Target, a DUF1902 domain-containing protein from Chromobacterium: MKPFSVHAVRDAEAGVWVASSKDVRGLVAEASTREELVAKLKVRIPELLELNDQPLPEGEIRFRLKWEEVSTEVICD

Starting binder, a 125-residue nanobody: QVQLQESGGGLVQAGGSLRLSCAASGRTSSINTMGWFRQAPGKEREFVAAIGIIDGSTKYVDSVKGRFTISRDNSKNTVYLEMNSLKPEDTAVYYCGAATEVLLPPGLASLYDYWGQGTQVTVSS

In silico complex, binder last:
Amino acid sequence: MKPFSVHAVRDAEAGVWVASSKDVRGLVAEASTREELVAKLKVRIPELLELNDQPLPEGEIRFRLKWEEVSTEVICD
Amino acid sequence: QVQLQESGGGLVQAGGSLRLSCAASGRTSSINTMGWFRQAPGKEREFVAAIGIIDGSTKYVDSVKGRFTISRDNSKNTVYLEMNSLKPEDTAVYYCGAATEVLLPPGLASLYDYWGQGTQVTVSS
């Protein structure tokens, strides 16, 4: 079982983190703080997986967050 | 690579209190979940409590609700387990675990990527 990949990109002008995922069809979420964003994802991801009839491994949901900021400095993961 | 170091275990009488600490070092920015598990001799490792490192959310096994509190200090990369009203059945080796993923639910030991060496808690009657 692979964890779902979620990318959270900072939009500094709007003051939010914007999350998306290729693994969770239709996932778009935003929040002003990382804490708020994670809380939303914990609600939104199970809802979307159910609505999309996506396979769930025995009721376990695992997702990995990648936090990215746009800057003039290149930061490699 | 993340290293976890538990402390705070010991011998205590029933009704007493202990505070366990778990300090994380290394590449700690990748950690999203930390939790406490315990293992008595001859038994499987049992979930006790977990905390989301980013959102601060907590989960407890029913047998410790109201008696144990998990908390975090992100500036020290440390998670604590405050254990009150201890009972003999709480006797176990307590392990700190960390996962790079957000886990829903957070109670499956097999999903944790890093483990400490454990600290003994003994509750005498």

The site spanned a helical face of the target, including R34, E35, V38 and K42, and a neighboring stretch running from E58 into a strand that carried R62, F63, R64 and W67. The binder's CDR2 lay mainly against the helix, while its CDR3 ran alongside the strand. Residues are numbered sequentially along each chain, without an antibody numbering scheme. All structures and outcomes were computed, and no affinity was measured. Each variant was made from the best design so far, called the parent, and every replacement was in the binder.

The first variant combined S57D in CDR2 with L104I in CDR3. S57 had been hydrogen-bonded to target K42, while L104 had rested against target K42 and I61 and formed a backbone hydrogen bond with I61. The pair appeared favorable to predicted binding and became the parent. D57 formed a salt bridge with K42, and I104 kept the leucine's contacts while also reaching target P46 and F63. Charge pairing or fuller nonpolar packing could have supplied the gain, but their contributions were not separated.

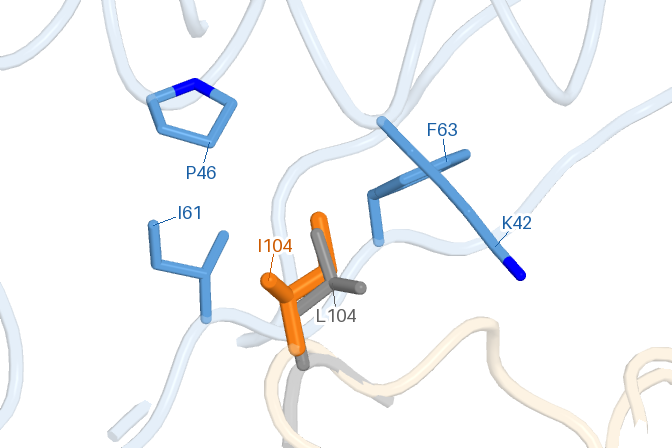
L104I is shown with target K42, P46, I61 and F63, with the old side chain in gray, the new one in orange and target residues in blue. In every panel, a dashed line is a polar contact in that particular model; only those that persist from model to model count as bonds in the text.

D55R reversed the charge of a CDR2 residue that had leaned on target E35 and V38 and formed a salt bridge with target K42. The replacement was expected to lower affinity sharply, and the parent stood. No reliable binding pose was found. Arginine probably exchanged the attraction to K42 for repulsion, which the nearby acidic E35 evidently could not offset.

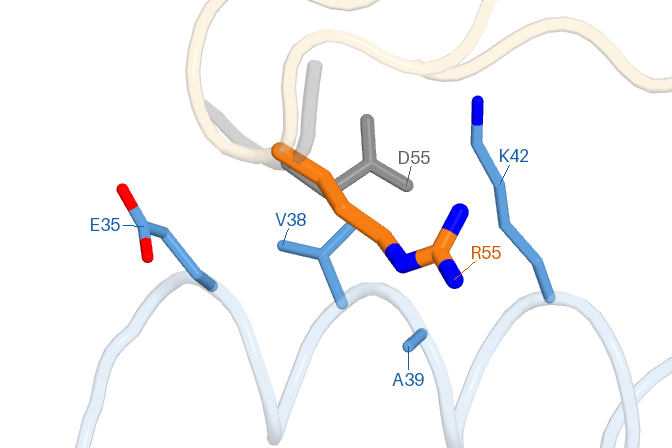
D55R is shown with target E35, V38, A39 and K42.

The next variant carried D55S, D57L and I104Y. Both aspartates had paired with target K42, and I104 had nestled among target K42, P46, I61 and F63. Benchmarked against the parent, it ranked far lower for predicted binding and was discarded. It could not be placed on the target with confidence. Removing the acidic partners of K42 was a plausible cause, as was crowding by the larger tyrosine.

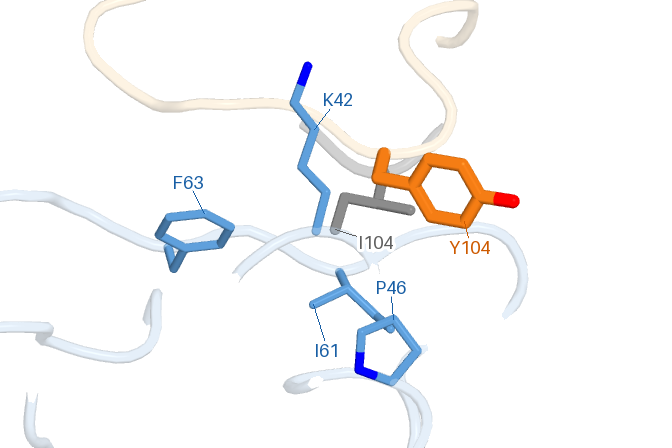
I104Y is shown with target K42, P46, I61 and F63, with the variant laid onto the parent's pose.

E101Y and L103I altered CDR3 along the target strand. E101 had touched target P3, R62 and F63 and formed salt bridges with R62 and R64, while L103 had lain against R62. In the model, the pair appeared strongly unfavorable to binding and was not kept. Y101 retained the packing and hydrogen-bonded to R64, but the salt bridges were gone. I103 still met R62, and binder I104 lost touch with target F63. A neutral ring was probably a poor substitute for a carboxylate between arginines, although L103I may also have contributed.

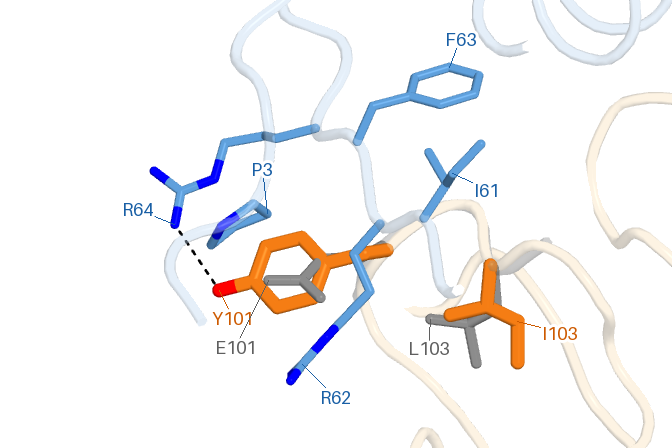
E101Y and L103I are shown with target P3, I61, R62, F63 and R64.

S29D changed a CDR1 residue that had no consistent contact with the target. It was expected to leave affinity essentially intact, and the parent was retained. The aspartate likewise stayed clear of the target, so its charge presumably had no partner.

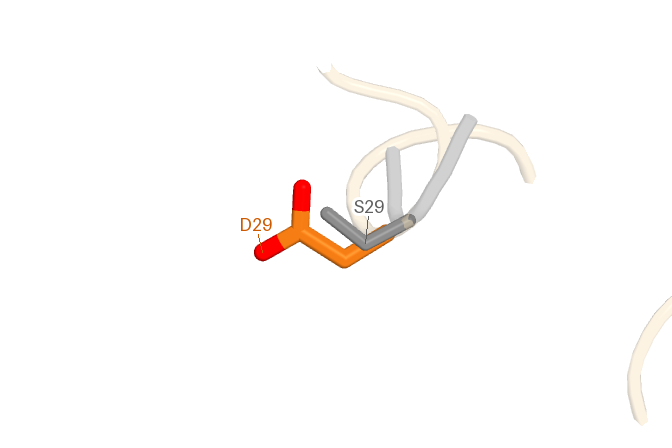
S29D is shown with no target residue close enough to draw.

N32I, T100P and P105A were introduced together. Neither N32 in CDR1 nor T100 in CDR3 had engaged the target steadily, and P105 had only grazed target G59 and E60. The variant ranked above the parent for predicted binding and succeeded it. I32 remained out of contact, but P100 settled against target R64 and A105 against target E58. Elsewhere, binder V102 gained target V38, binder I104 traded target F63 for E58, and binder L108 moved from target E60 to G59. Relocating a proline, which restricts the backbone, may have reseated CDR3, but no single replacement could be credited.

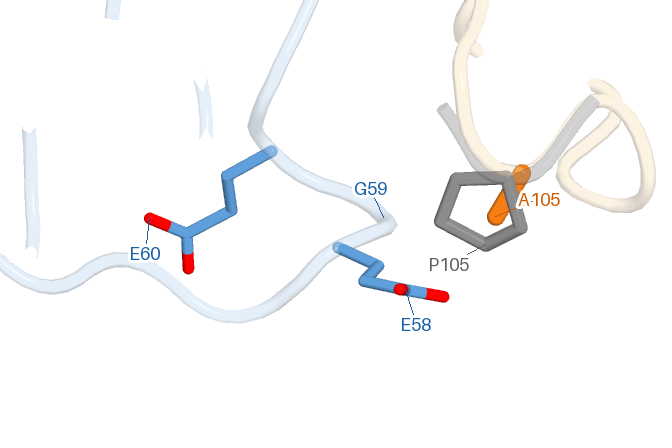
P105A is shown with target E58, G59 and E60.

E101S and L111S shortened two CDR3 side chains. E101 had been salt-bridged to target R62 and R64, and L111 had rested on R62. Together they seemed highly unfavorable to predicted binding and were dropped. The model yielded no dependable pose. Serine offers neither a negative charge nor much nonpolar surface, so the arginines probably lost both kinds of support.

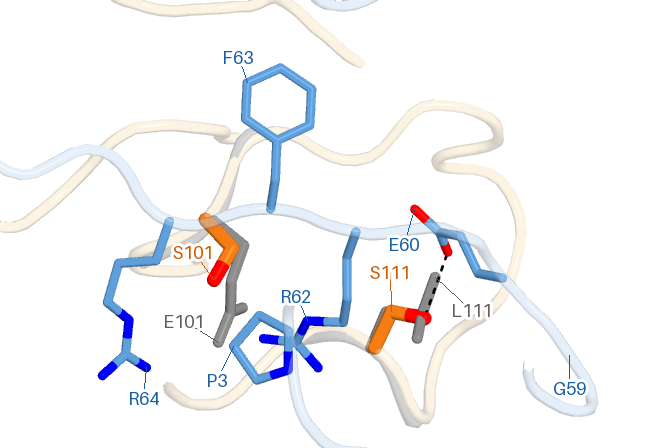
E101S and L111S are shown with target P3, G59, E60, R62, F63 and R64.

P100L and L111P exchanged the residue types at two positions, where P100 had lain against target R64 and L111 against target R62. The exchange was expected to reduce affinity greatly, leaving the parent in place. L100 only brushed R64, whereas P111 still contacted R62. These modest contact changes did not explain so large a loss. Removing one proline and adding another may have disturbed the shape of the loop.

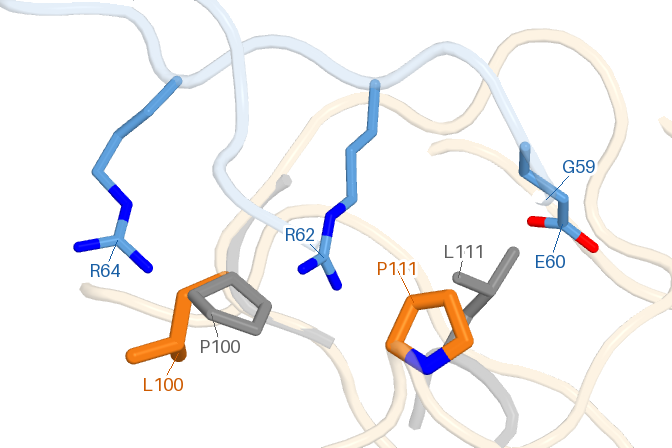
L111P and P100L are shown with target G59, E60, R62 and R64.

Another variant combined D55I, V102T and L103F. D55 had paired with target K42, and L103 had touched target R62. V102 had sat among target V38, K42 and F63, with a backbone hydrogen bond to F63. Compared with the parent, the variant ranked much lower for predicted binding and was set aside. Its placement on the target was uncertain. Loss of the charge at 55 was a likely factor, though a hydroxyl in the largely nonpolar surroundings of 102 or a bulky ring at 103 could also have mattered.

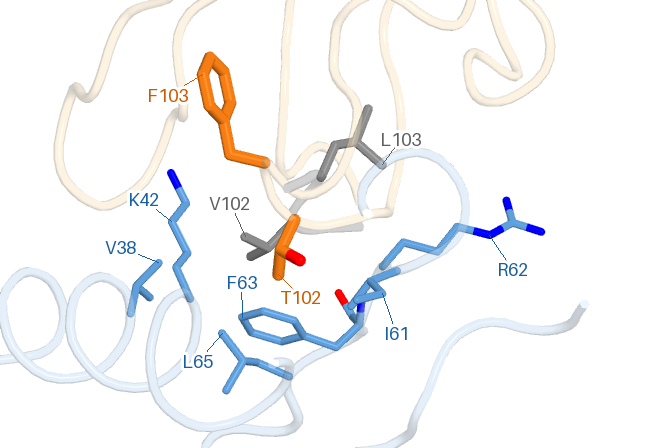
V102T and L103F are shown with target V38, K42, I61, R62, F63 and L65, with the variant laid onto the parent's pose.

I54L, I104L and L111E involved both binding loops. I54 had fitted against target R34, V38 and W67, I104 against target K42, E58 and I61, and L111 against target R62. The combination appeared very unfavorable to modelled binding and was not adopted. No trustworthy pose emerged. Leucine at 104 had been compatible with the starting pose, so suspicion fell more on the altered branching at 54 or the loss of nonpolar packing at 111.

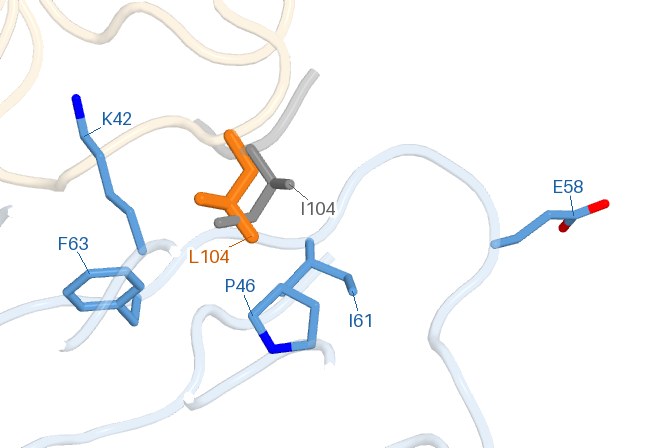
I104L is shown with target K42, P46, E58, I61 and F63.

I54P alone replaced the CDR2 isoleucine that met target R34, V38 and W67. It was expected to weaken binding severely, and the parent was unchanged. The model could no longer position the binder reliably. Proline probably covered less of this mostly hydrophobic patch, and it may also have bent the backbone next to binder D55.

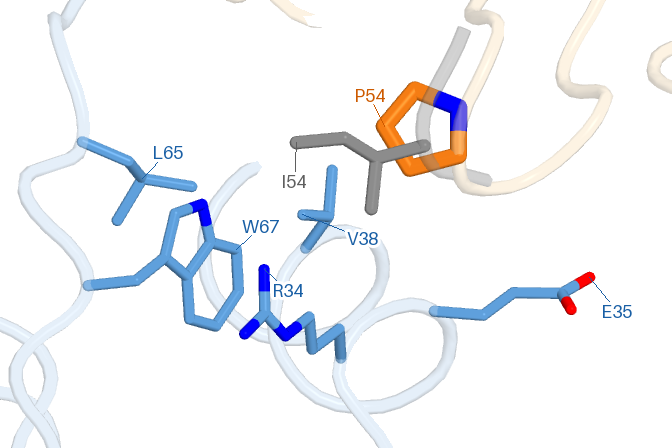
I54P is shown with target R34, E35, V38, L65 and W67.

V102W and L103W enlarged adjacent CDR3 residues. V102 had contacted target V38, K42 and F63, and L103 target R62. Set against the parent, the variant ranked far lower for predicted binding and was discarded. No convincing complex was obtained. Tryptophan was probably too large for the valine's space between helix and strand, which could have disrupted the backbone pairing, but neither replacement was tested alone.

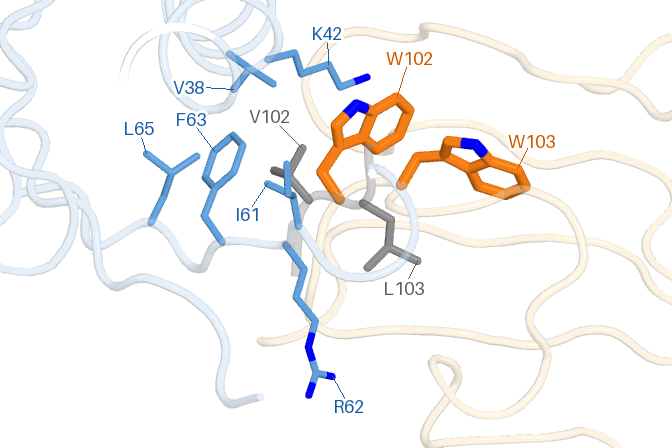
V102W and L103W are shown with target V38, K42, I61, R62, F63 and L65, with the variant laid onto the parent's pose.

I104L was next paired with A105K. I104 had touched target K42, E58 and I61, and A105 target E58. The pair seemed unfavorable to predicted binding and was not carried forward. L104 kept the backbone bond to I61 and exchanged E58 for target P46 and F63. K105 formed a salt bridge with E58 and reached target G59, while binder D55 lost contact with target E35. The contacts gave no clear reason for the decline, although a salt bridge exposed to solvent often contributes little.

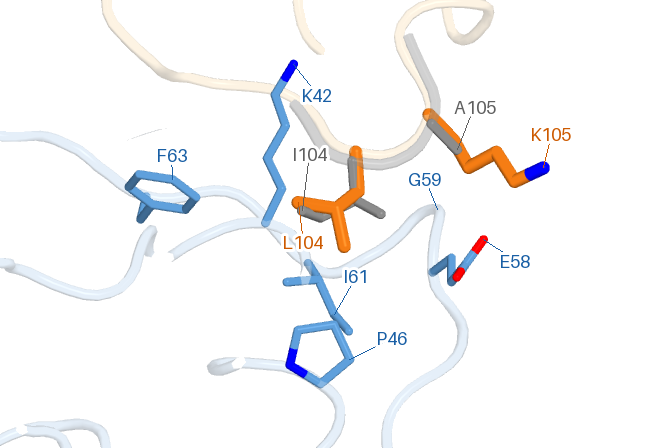
I104L and A105K are shown with target K42, P46, E58, G59, I61 and F63.

G107E added a side chain at a CDR3 position that had made no lasting contact with the target. It was expected to raise affinity, and the variant became the parent. E107 made no lasting contact either, so direct interactions did not account for the gain. Replacing a flexible glycine may have steadied the loop.

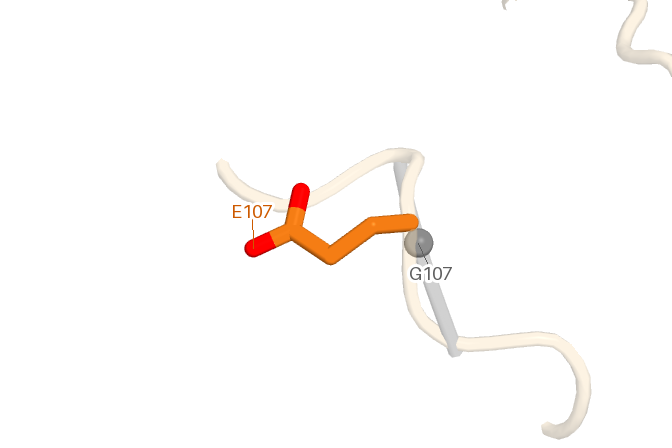
G107E is shown with no target residue near enough to draw.

P100K, I104L and L111D were then combined. P100 had rested on target R64, I104 on target K42, E58 and I61, and L111 on target R62. Relative to the parent, the variant ranked far lower for predicted binding and was dropped. K100 still touched R64 but brought a like charge close to it. L104 added target P46 and F63, D111 only skimmed target G59 and R62, and binder E101 no longer packed against R62. Repulsion at R64 and poorer cover of R62 probably outweighed any added packing.

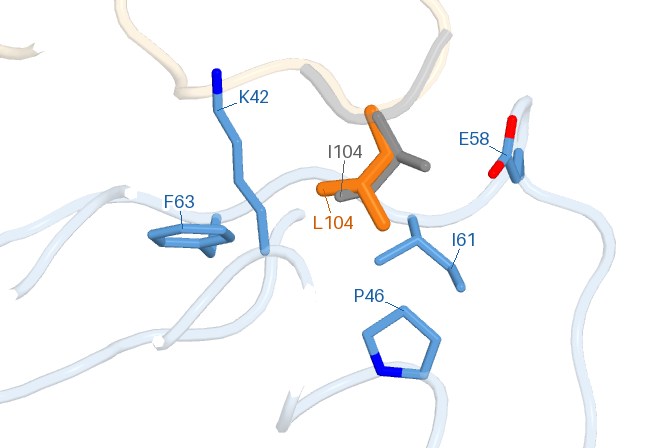
I104L is shown beside target K42, P46, E58, I61 and F63.

I54T, E101H and V102M were also tested together. I54 had met target R34, V38 and W67, E101 had paired with target R62 and R64, and V102 had contacted target V38, K42 and F63. The set appeared strongly unfavorable to predicted binding, and the parent stood. The binder adopted a different pose, in which H101 touched target V28 and neither T54 nor M102 held a steady contact. Changing hydrophobic and charged anchors at once probably left too little to hold the original arrangement.

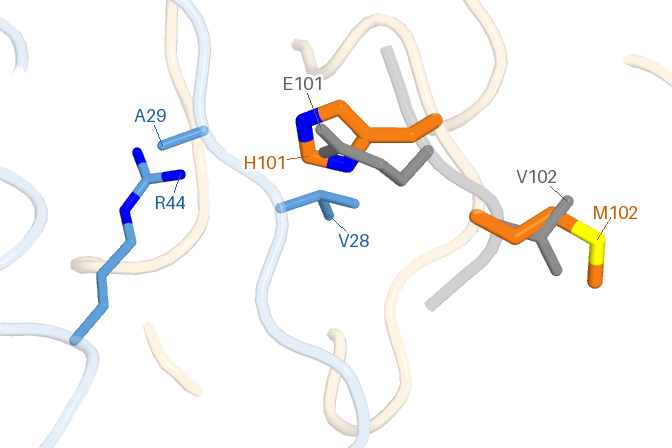
E101H and V102M are shown with target V28, A29 and R44, with the parent laid onto the new pose.

The best design overall was the G107E variant, which also carried N32I, S57D, T100P, L104I and P105A. It ranked far above the starting nanobody for predicted binding, and its interface was modelled with confidence.

Final binder: QVQLQESGGGLVQAGGSLRLSCAASGRTSSIITMGWFRQAPGKEREFVAAIGIIDGDTKYVDSVKGRFTISRDNSKNTVYLEMNSLKPEDTAVYYCGAAPEVLIAPELASLYDYWGQGTQVTVSS

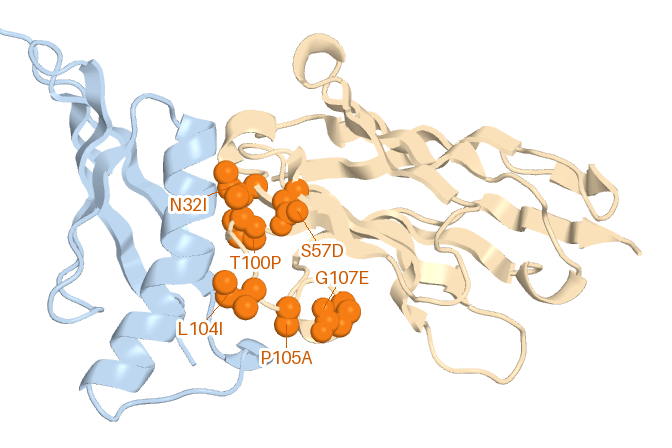
The final complex is shown with the target in pale blue, the binder in pale orange and the side chains that differ from the start as orange spheres.

For this target, the predictions favored acidic binder residues facing the basic side chains: D55 and D57 at target K42, and E101 at target R62 and R64. They also favored aliphatic packing, with binder I54 against target V38 and W67, and binder L103 and L111 against target R62. Compact, branched V102 and I104 fitted between the target's helix and strand while their backbones bonded to target F63 and I61. The preferred CDR3 also had proline at 100, alanine at 105 and glutamate at 107, the last apparently acting indirectly.

The clearest things to avoid, each predicted from a single replacement, were arginine at binder position 55 and proline at 54. Combined variants also argued, less specifically, against removing the acid at 101, placing a positive charge at 100, introducing large aromatic rings at 102 to 104, or putting polar residues or proline at 111.